Mutating a minibinder against a bacterial DUF4143 protein

The starting design is a 63-residue minibinder that lays its first helix across a bacterial DUF4143 domain-containing protein and pairs a short strand with one of this target's strands. Nothing here was measured: every structure and every effect is a prediction.

Target sequence: MGASWEGFATQQVVAAIEARADECHFWATHAGAELDLLVVRGNRRRGFEIERTESPKTTKSMHIALEDLELDSLDVVHAGQHTFPLSERIRAVAISDITSALDPLG

Starting design: MTEEELIDLMTKLRKRFRKFYIKNGGKLNEDGSFNISLLEFAETIKRYEKNYPEFIKEFLEDQ

Computed backbone of the complex, before any changes:
Amino acid sequence: MGASWEGFATQQVVAAIEARADECHFWATHAGAELDLLVVRGNRRRGFEIERTESPKTTKSMHIALEDLELDSLDVVHAGQHTFPLSERIRAVAISDITSALDPLG
Amino acid sequence: MTEEELIDLMTKLRKRFRKFYIKNGGKLNEDGSFNISLLEFAETIKRYEKNYPEFIKEFLEDQ
């Protein structure tokens, strides 16, 4: 099975934060809200959306995930060139910036 | 299967896997949401290969 852009980006995130397989989750609600990657270690909860776009934007699903999962933060990994805040707890992270923008979980 | 292959498989197939998992008695959170770890996903795929080989074939062919 060939790798996808989304799979590649997810692999890079998992490697950069040094997450273990039991710490990485897919999450979804019955109403259709999704979070592509939830990483949980102890009481730390980090969300990641993986989108092949050059124009990342916040979505309703991102806000639902932030509240329902009590995320510390949510990063939208995207195909553009820049890393920048989208809102208070949501930032856009360029795929090329993953290694510099993400730190291992403590 | 390597961790990279599992991540790629989960990324590509999670909605169809979720549907089949729930249909066949998979566990949901108390609020009805779905949450599965990469480790749980790997263990479930191994079990399905043994107990539901036709699903695994169909699952992979729908890529």

On the binder's first helix, Ile7 rests against target Thr10, Gln11 and Val14, while Arg14 and Lys15 form salt bridges with target Asp36 and Glu34. Binder Phe34 and Ile36 pair through the backbone with target Ala28 and Phe26, and the start of the second helix hydrogen-bonds to target Ala21 and Cys24. Each trial mutates the incumbent, the best binder so far.

Q: What happens on changing serine 33 to histidine, phenylalanine 34 to methionine and serine 37 to glutamine?

A: Predicted affinity decreases sharply. In and around the binder's strand, Phe34 had lain against target Phe26, Ser37 had met target Asp22 and His25, and Ser33 had made only glancing contact. The mutant cannot be placed reliably, so lost aromatic packing is only a possible cause.

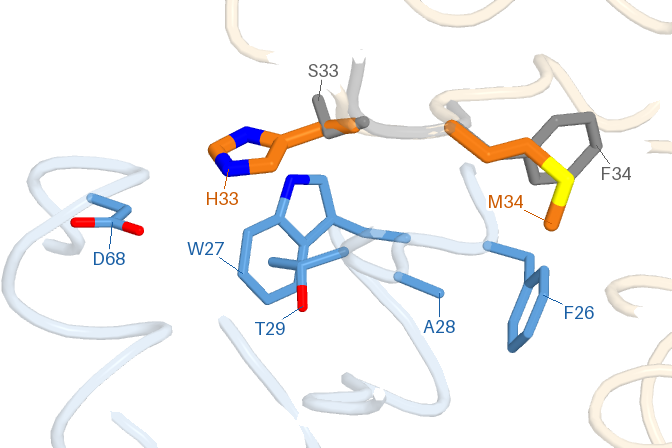
Serine 33 to histidine and phenylalanine 34 to methionine, with old side chains gray, new ones orange and target residues, including Phe26 and Trp27, blue. Dashes in these pictures mark polar contacts in a single prediction; some don't hold up in repeat predictions, and the text doesn't count them.

Q: What about lysine 12 to arginine, arginine 18 to alanine and isoleucine 36 to alanine?

A: The set is predicted to be strongly deleterious, and no dependable pose emerges. Binder Lys12 had contacted the target's N-terminus, and Arg18 had skimmed the surface. Alanine could still make binder Ile36's backbone bond to target Phe26, but it favors strands less, which may undermine the pairing.

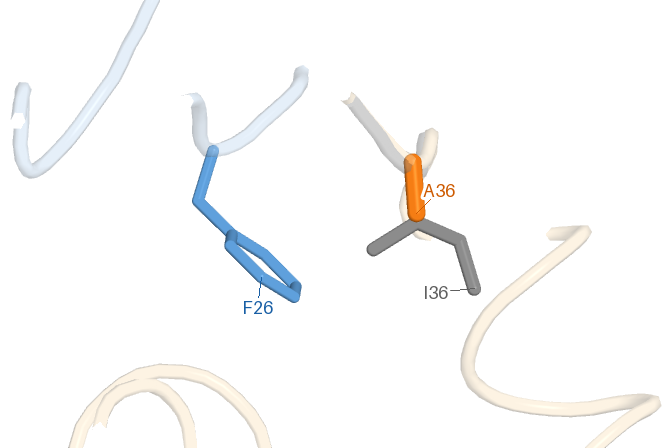
Isoleucine 36 to alanine, beside target Phe26.

Q: How do arginine 18 to tyrosine, asparagine 35 to threonine and serine 37 to isoleucine fare?

A: They are predicted to weaken binding greatly. Binder Asn35 had hydrogen-bonded to target His25, which Ser37 also touched. Isoleucine may crowd that polar spot, but with the mutant's placement uncertain, no single mutation can be blamed.

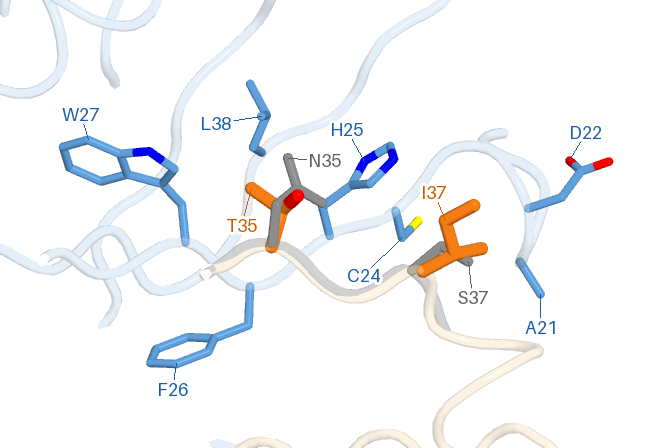
Serine 37 to isoleucine and asparagine 35 to threonine, near target Asp22 and His25.

Q: What follows from methionine 10 to phenylalanine, leucine 38 to alanine and alanine 42 to glycine?

A: Predicted affinity increases, and this becomes the incumbent. Where binder Met10 only brushed target Phe26, Phe10 packs against both that ring and target His25, plausibly covering them better. Binder Ala38 keeps the backbone bonds to target Ala21 and Cys24, and position 42 makes no lasting contact either way. Elsewhere, binder Glu3 gains a hydrogen bond to target Ala21.

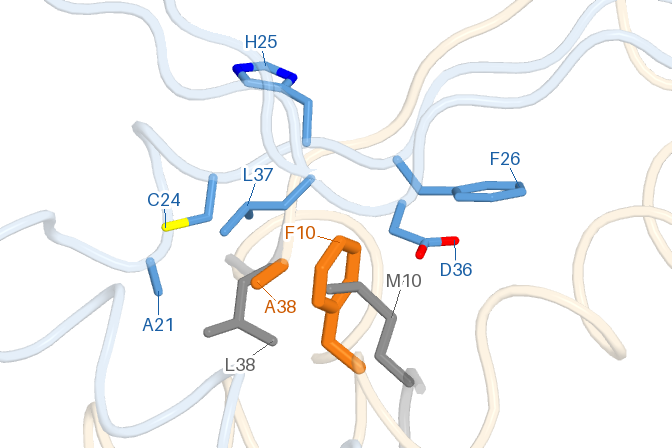
Leucine 38 to alanine and methionine 10 to phenylalanine, with target Ala21, His25 and Phe26.

Q: What is the effect of isoleucine 7 to aspartate, glycine 32 to serine and asparagine 35 to valine?

A: The predicted effect is strongly negative, leaving no trustworthy pose. Binder Ile7 had nestled among target Gln11, Val14, Ala21 and Cys24, a largely nonpolar patch where burying a charge is probably costly. Hydrogen bonds from binder Gly32 and Asn35 to target His30 and His25 may also suffer.

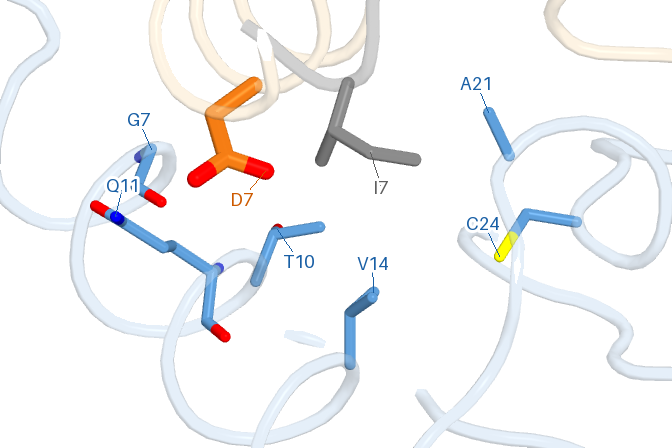
Isoleucine 7 to aspartate, among target Gln11, Val14, Ala21 and Cys24.

Q: And phenylalanine 10 to tryptophan, arginine 14 to glutamine and leucine 39 to aspartate?

A: Predicted affinity decreases steeply. Without a reliable new pose, the old contacts offer only suggestions: tryptophan may be too large against target His25 and Phe26, glutamine removes a positive charge beside target Asp36, and aspartate could repel target Asp22.

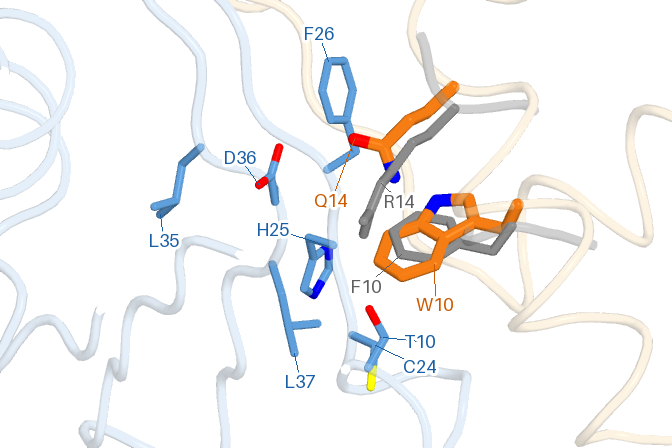
Phenylalanine 10 to tryptophan and arginine 14 to glutamine, near target His25, Phe26 and Asp36.

Q: What comes of isoleucine 7 to alanine, arginine 14 to tyrosine and isoleucine 36 to leucine?

A: The combination is predicted to be highly deleterious, and the binder's position becomes uncertain. Alanine probably underfills the patch around target Val14, tyrosine cannot complement the charge of target Asp36, and leucine may support the strand opposite target Phe26 less well.

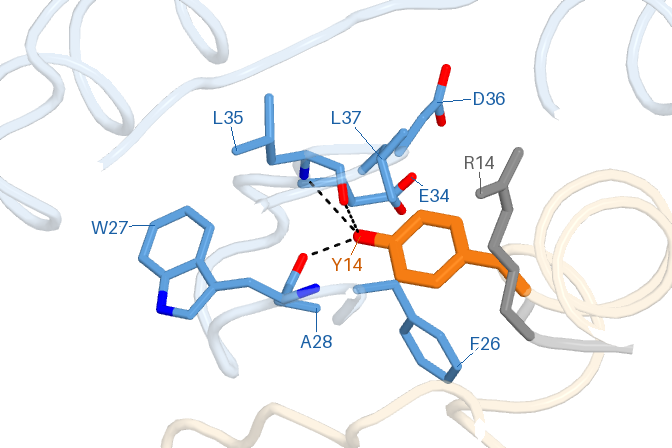
Arginine 14 to tyrosine, with target Phe26, Glu34 and Asp36.

Q: How does the design respond to threonine 11 to histidine and asparagine 35 to threonine?

A: The pair is predicted to strengthen binding and is carried forward. Binder position 11 trades contact with target Glu6 and Gly7 for target Thr10, while binder Thr35 rests on target His25 without asparagine's hydrogen bond. Binder Arg14 and Lys15 regain their salt bridges to target Asp36 and Glu34, so the benefit may lie partly in how the helix sits.

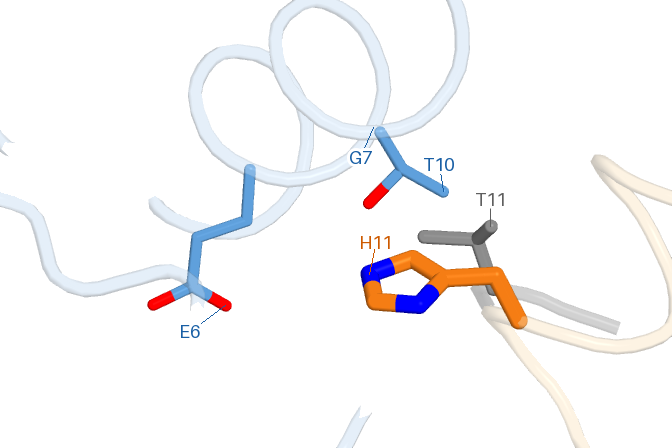
Threonine 11 to histidine, beside target Glu6, Gly7 and Thr10.

Q: What about glutamate 4 to lysine, lysine 12 to arginine and leucine 39 to lysine?

A: The predicted effect is positive, and all three join the incumbent. Binder Lys4 leans on target Gln11 in place of a backbone hydrogen bond, and Arg12 just grazes target Met1. Binder Lys39 retains leucine's contacts with target Ala21 and Asp22. Its charge may suit that aspartate, but no salt bridge appears, and the contacts leave the gain largely unexplained.

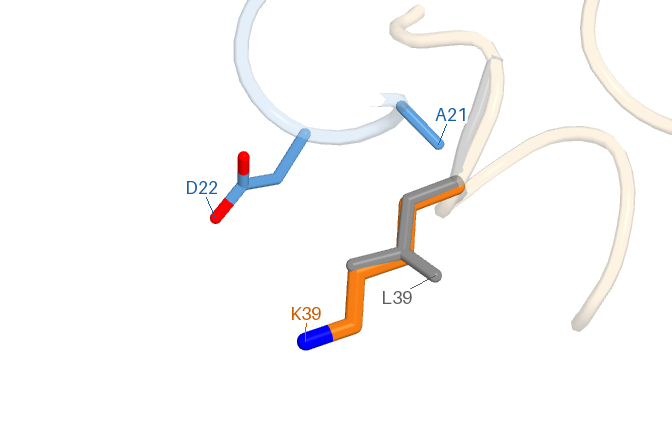
Leucine 39 to lysine, next to target Ala21 and Asp22.

Q: What do isoleucine 7 to glutamate and arginine 18 to lysine do?

A: They are predicted to weaken binding substantially. Binder Glu7 keeps target Ala21 but loses target Val14 and Cys24, again suggesting that a charge suits this patch poorly. Binder Lys18 reaches only target Ala28, whereas arginine also covered target Phe26 and bonded to the backbone of target Thr29.

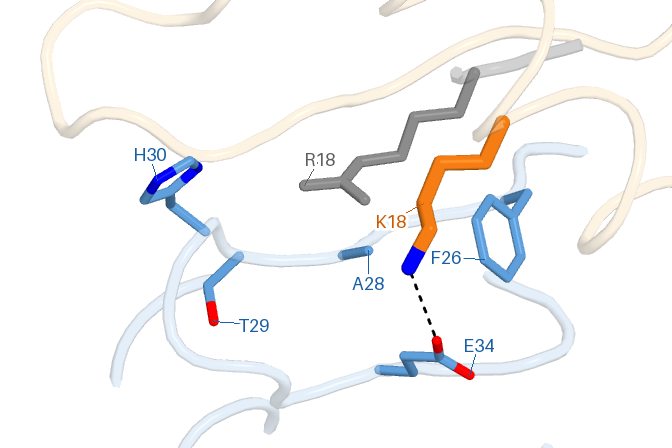
Arginine 18 to lysine, with target Phe26, Ala28 and Thr29.

Q: How do leucine 6 to methionine, phenylalanine 10 to valine and alanine 38 to methionine fare?

A: Predicted affinity decreases greatly, and no convincing pose is found. Valine is probably too short to replace the ring against target His25 and Phe26. The two methionines, both replacing residues near target Ala21, may contribute too.

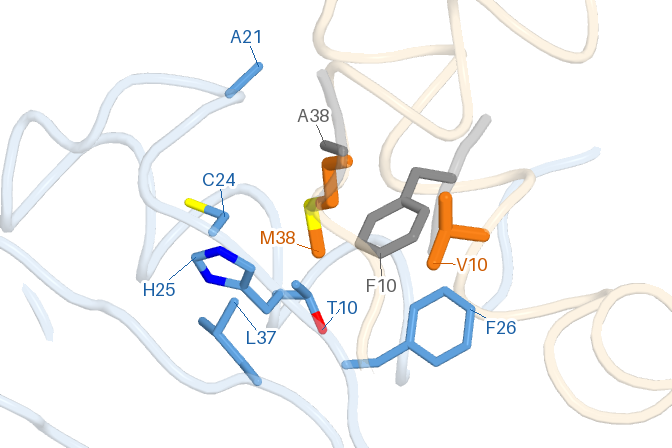
Alanine 38 to methionine and phenylalanine 10 to valine, near target Ala21, His25 and Phe26.

Q: What happens with glutamate 3 to phenylalanine, lysine 4 to glutamate and aspartate 62 to isoleucine?

A: The predicted effect is large and negative. Binder Glu3 had a salt bridge with target Arg20 and a hydrogen bond to the backbone of target Ala21. Phenylalanine offers only packing against target Val14 and Ala21, apparently a poor exchange. Binder Glu4 recovers its backbone bond to target Gln11, and position 62 stays out of steady contact.

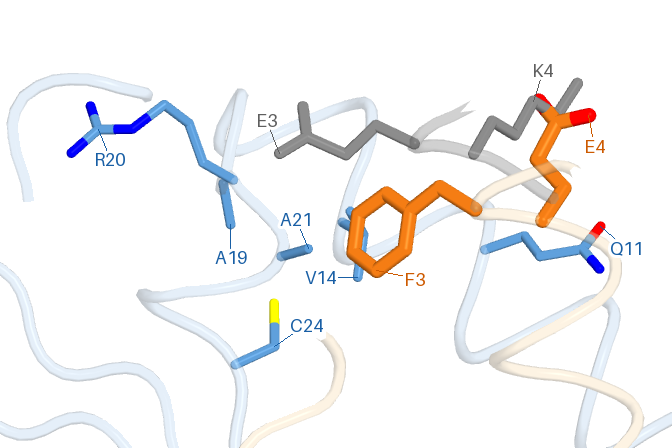
Glutamate 3 to phenylalanine and lysine 4 to glutamate, with target Gln11, Arg20 and Ala21.

Q: And threonine 35 to asparagine, alanine 38 to leucine and glutamate 61 to lysine?

A: These are predicted to be strongly deleterious. Local contacts do not explain it: binder Asn35 restores a hydrogen bond to target His25, while binder Leu38 keeps its backbone bonds and Lys61 has no stable partner. The cost may be indirect, since binder Glu3 loses its polar links to target Arg20 and Ala21.

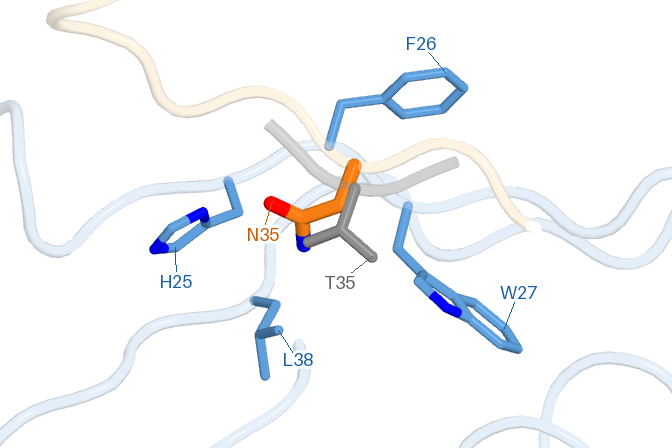
Threonine 35 to asparagine, beside target His25 and Trp27.

Q: What results from isoleucine 7 to threonine, threonine 35 to arginine and lysine 39 to isoleucine?

A: Predicted affinity decreases sharply. Binder Thr7 all but leaves the nonpolar patch, and Ile39 lacks the backbone bond to target Ala21. Binder Arg35 extends its packing to target Trp27 and Leu38 but approaches target Arg45, which probably repels it. Binder Glu3 again loses its polar links.

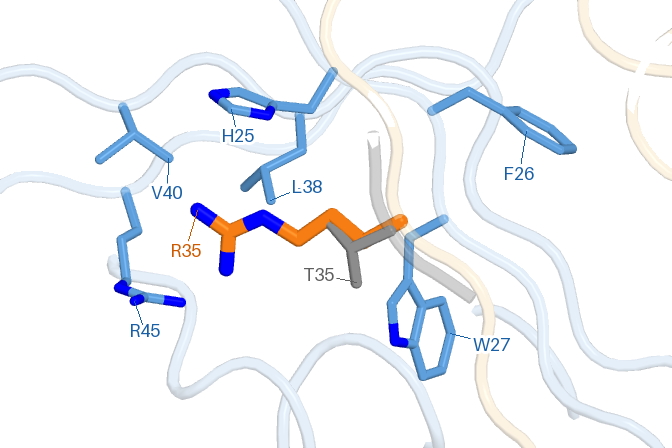
Threonine 35 to arginine, with target His25, Trp27, Leu38 and Arg45.

Q: What about isoleucine 7 to valine, leucine 28 to methionine and threonine 35 to serine?

A: They are predicted to weaken binding greatly. Binder Val7 keeps isoleucine's partners, Met28 loses a faint contact with target His30, and binder Ser35 touches target Trp27 instead of His25. Binder Ser37 also parts from target Asp22. These modest changes do not readily account for so large a drop.

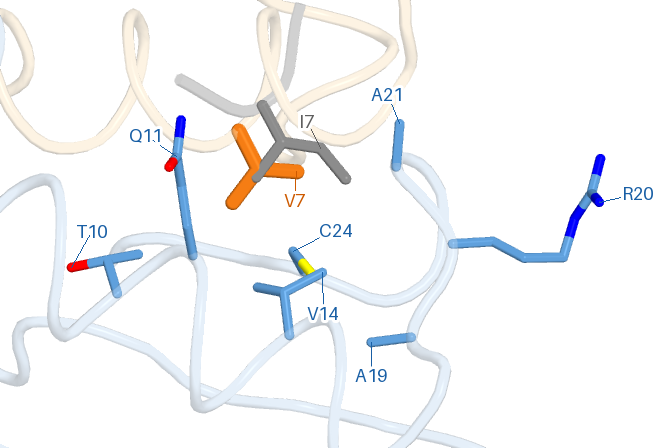
Isoleucine 7 to valine, among target Val14, Ala21 and Cys24.

Q: What is the effect of glutamate 3 to leucine, glycine 32 to aspartate and serine 33 to valine?

A: The predicted effect is strongly negative. Binder Leu3 packs broadly around target Arg20 and Ala21 but cannot make glutamate's polar bonds. In the binder's loop, Asp32 loses the backbone bond to target His30, perhaps for want of glycine's flexibility, and Val33 meets target Trp27 instead of Thr29.

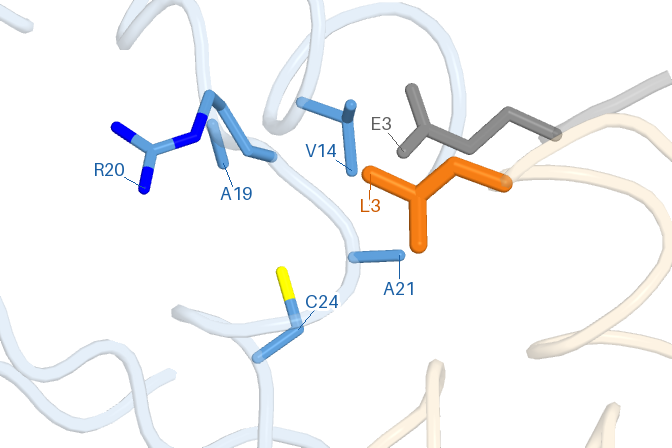
Glutamate 3 to leucine near target Val14, Arg20 and Ala21, with the old binder laid onto the new pose.

Q: How do glutamate 3 to isoleucine, lysine 15 to glutamate and isoleucine 36 to valine fare?

A: They are predicted to be highly deleterious. Binder Ile3 packs against target Val14 and Ala21 but gives up the salt bridge to target Arg20, and reversing the charge at binder position 15 removes the one to target Glu34. Binder Val36 preserves the strand pairing. The pose shifts, possibly because both charge anchors are gone.

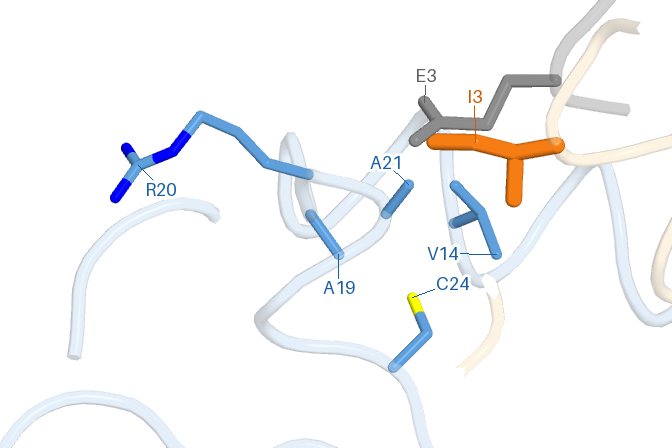
Glutamate 3 to isoleucine near target Val14, Arg20 and Ala21, with the old binder superimposed on the new pose.

Q: Which design is best overall?

A: It is the incumbent from the ninth trial, predicted to bind far more strongly than the start. It carries glutamate 4 to lysine, methionine 10 to phenylalanine, threonine 11 to histidine, lysine 12 to arginine, asparagine 35 to threonine, leucine 38 to alanine, leucine 39 to lysine and alanine 42 to glycine.

Final design: MTEKELIDLFHRLRKRFRKFYIKNGGKLNEDGSFTISAKEFGETIKRYEKNYPEFIKEFLEDQ

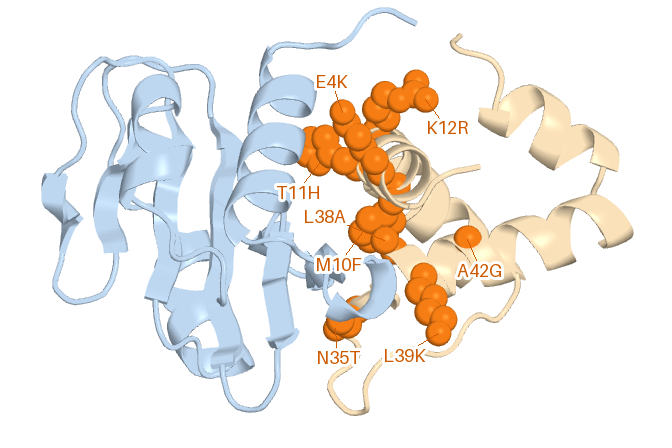
The final complex, with the target pale blue, the binder pale orange and side chains that differ from the start as orange spheres.

Q: What does this target want from a binder?

A: Mutations always came in groups, so preferences at single positions are inferences. On the binder's first helix, the predictions favor a nonpolar Ile7 against target Val14, Ala21 and Cys24, an aromatic Phe10 against target His25 and Phe26, and His11 beside target Thr10. Around these, they favor binder Glu3, Arg14 and Lys15 opposite target Arg20, Asp36 and Glu34, with binder Arg18 reaching the backbone of target Thr29.

They also favor backbone hydrogen bonds from binder Gly32, Phe34, Ile36, Ala38 and Lys39, with a compact Thr35 and Ser37 beside target His25. They disfavor sets of mutations that shrink binder position 7 or make it polar, replace Glu3 with a hydrophobic residue, remove the helix's complementary charges, or put like charges near target Asp22, Glu34 or Arg45.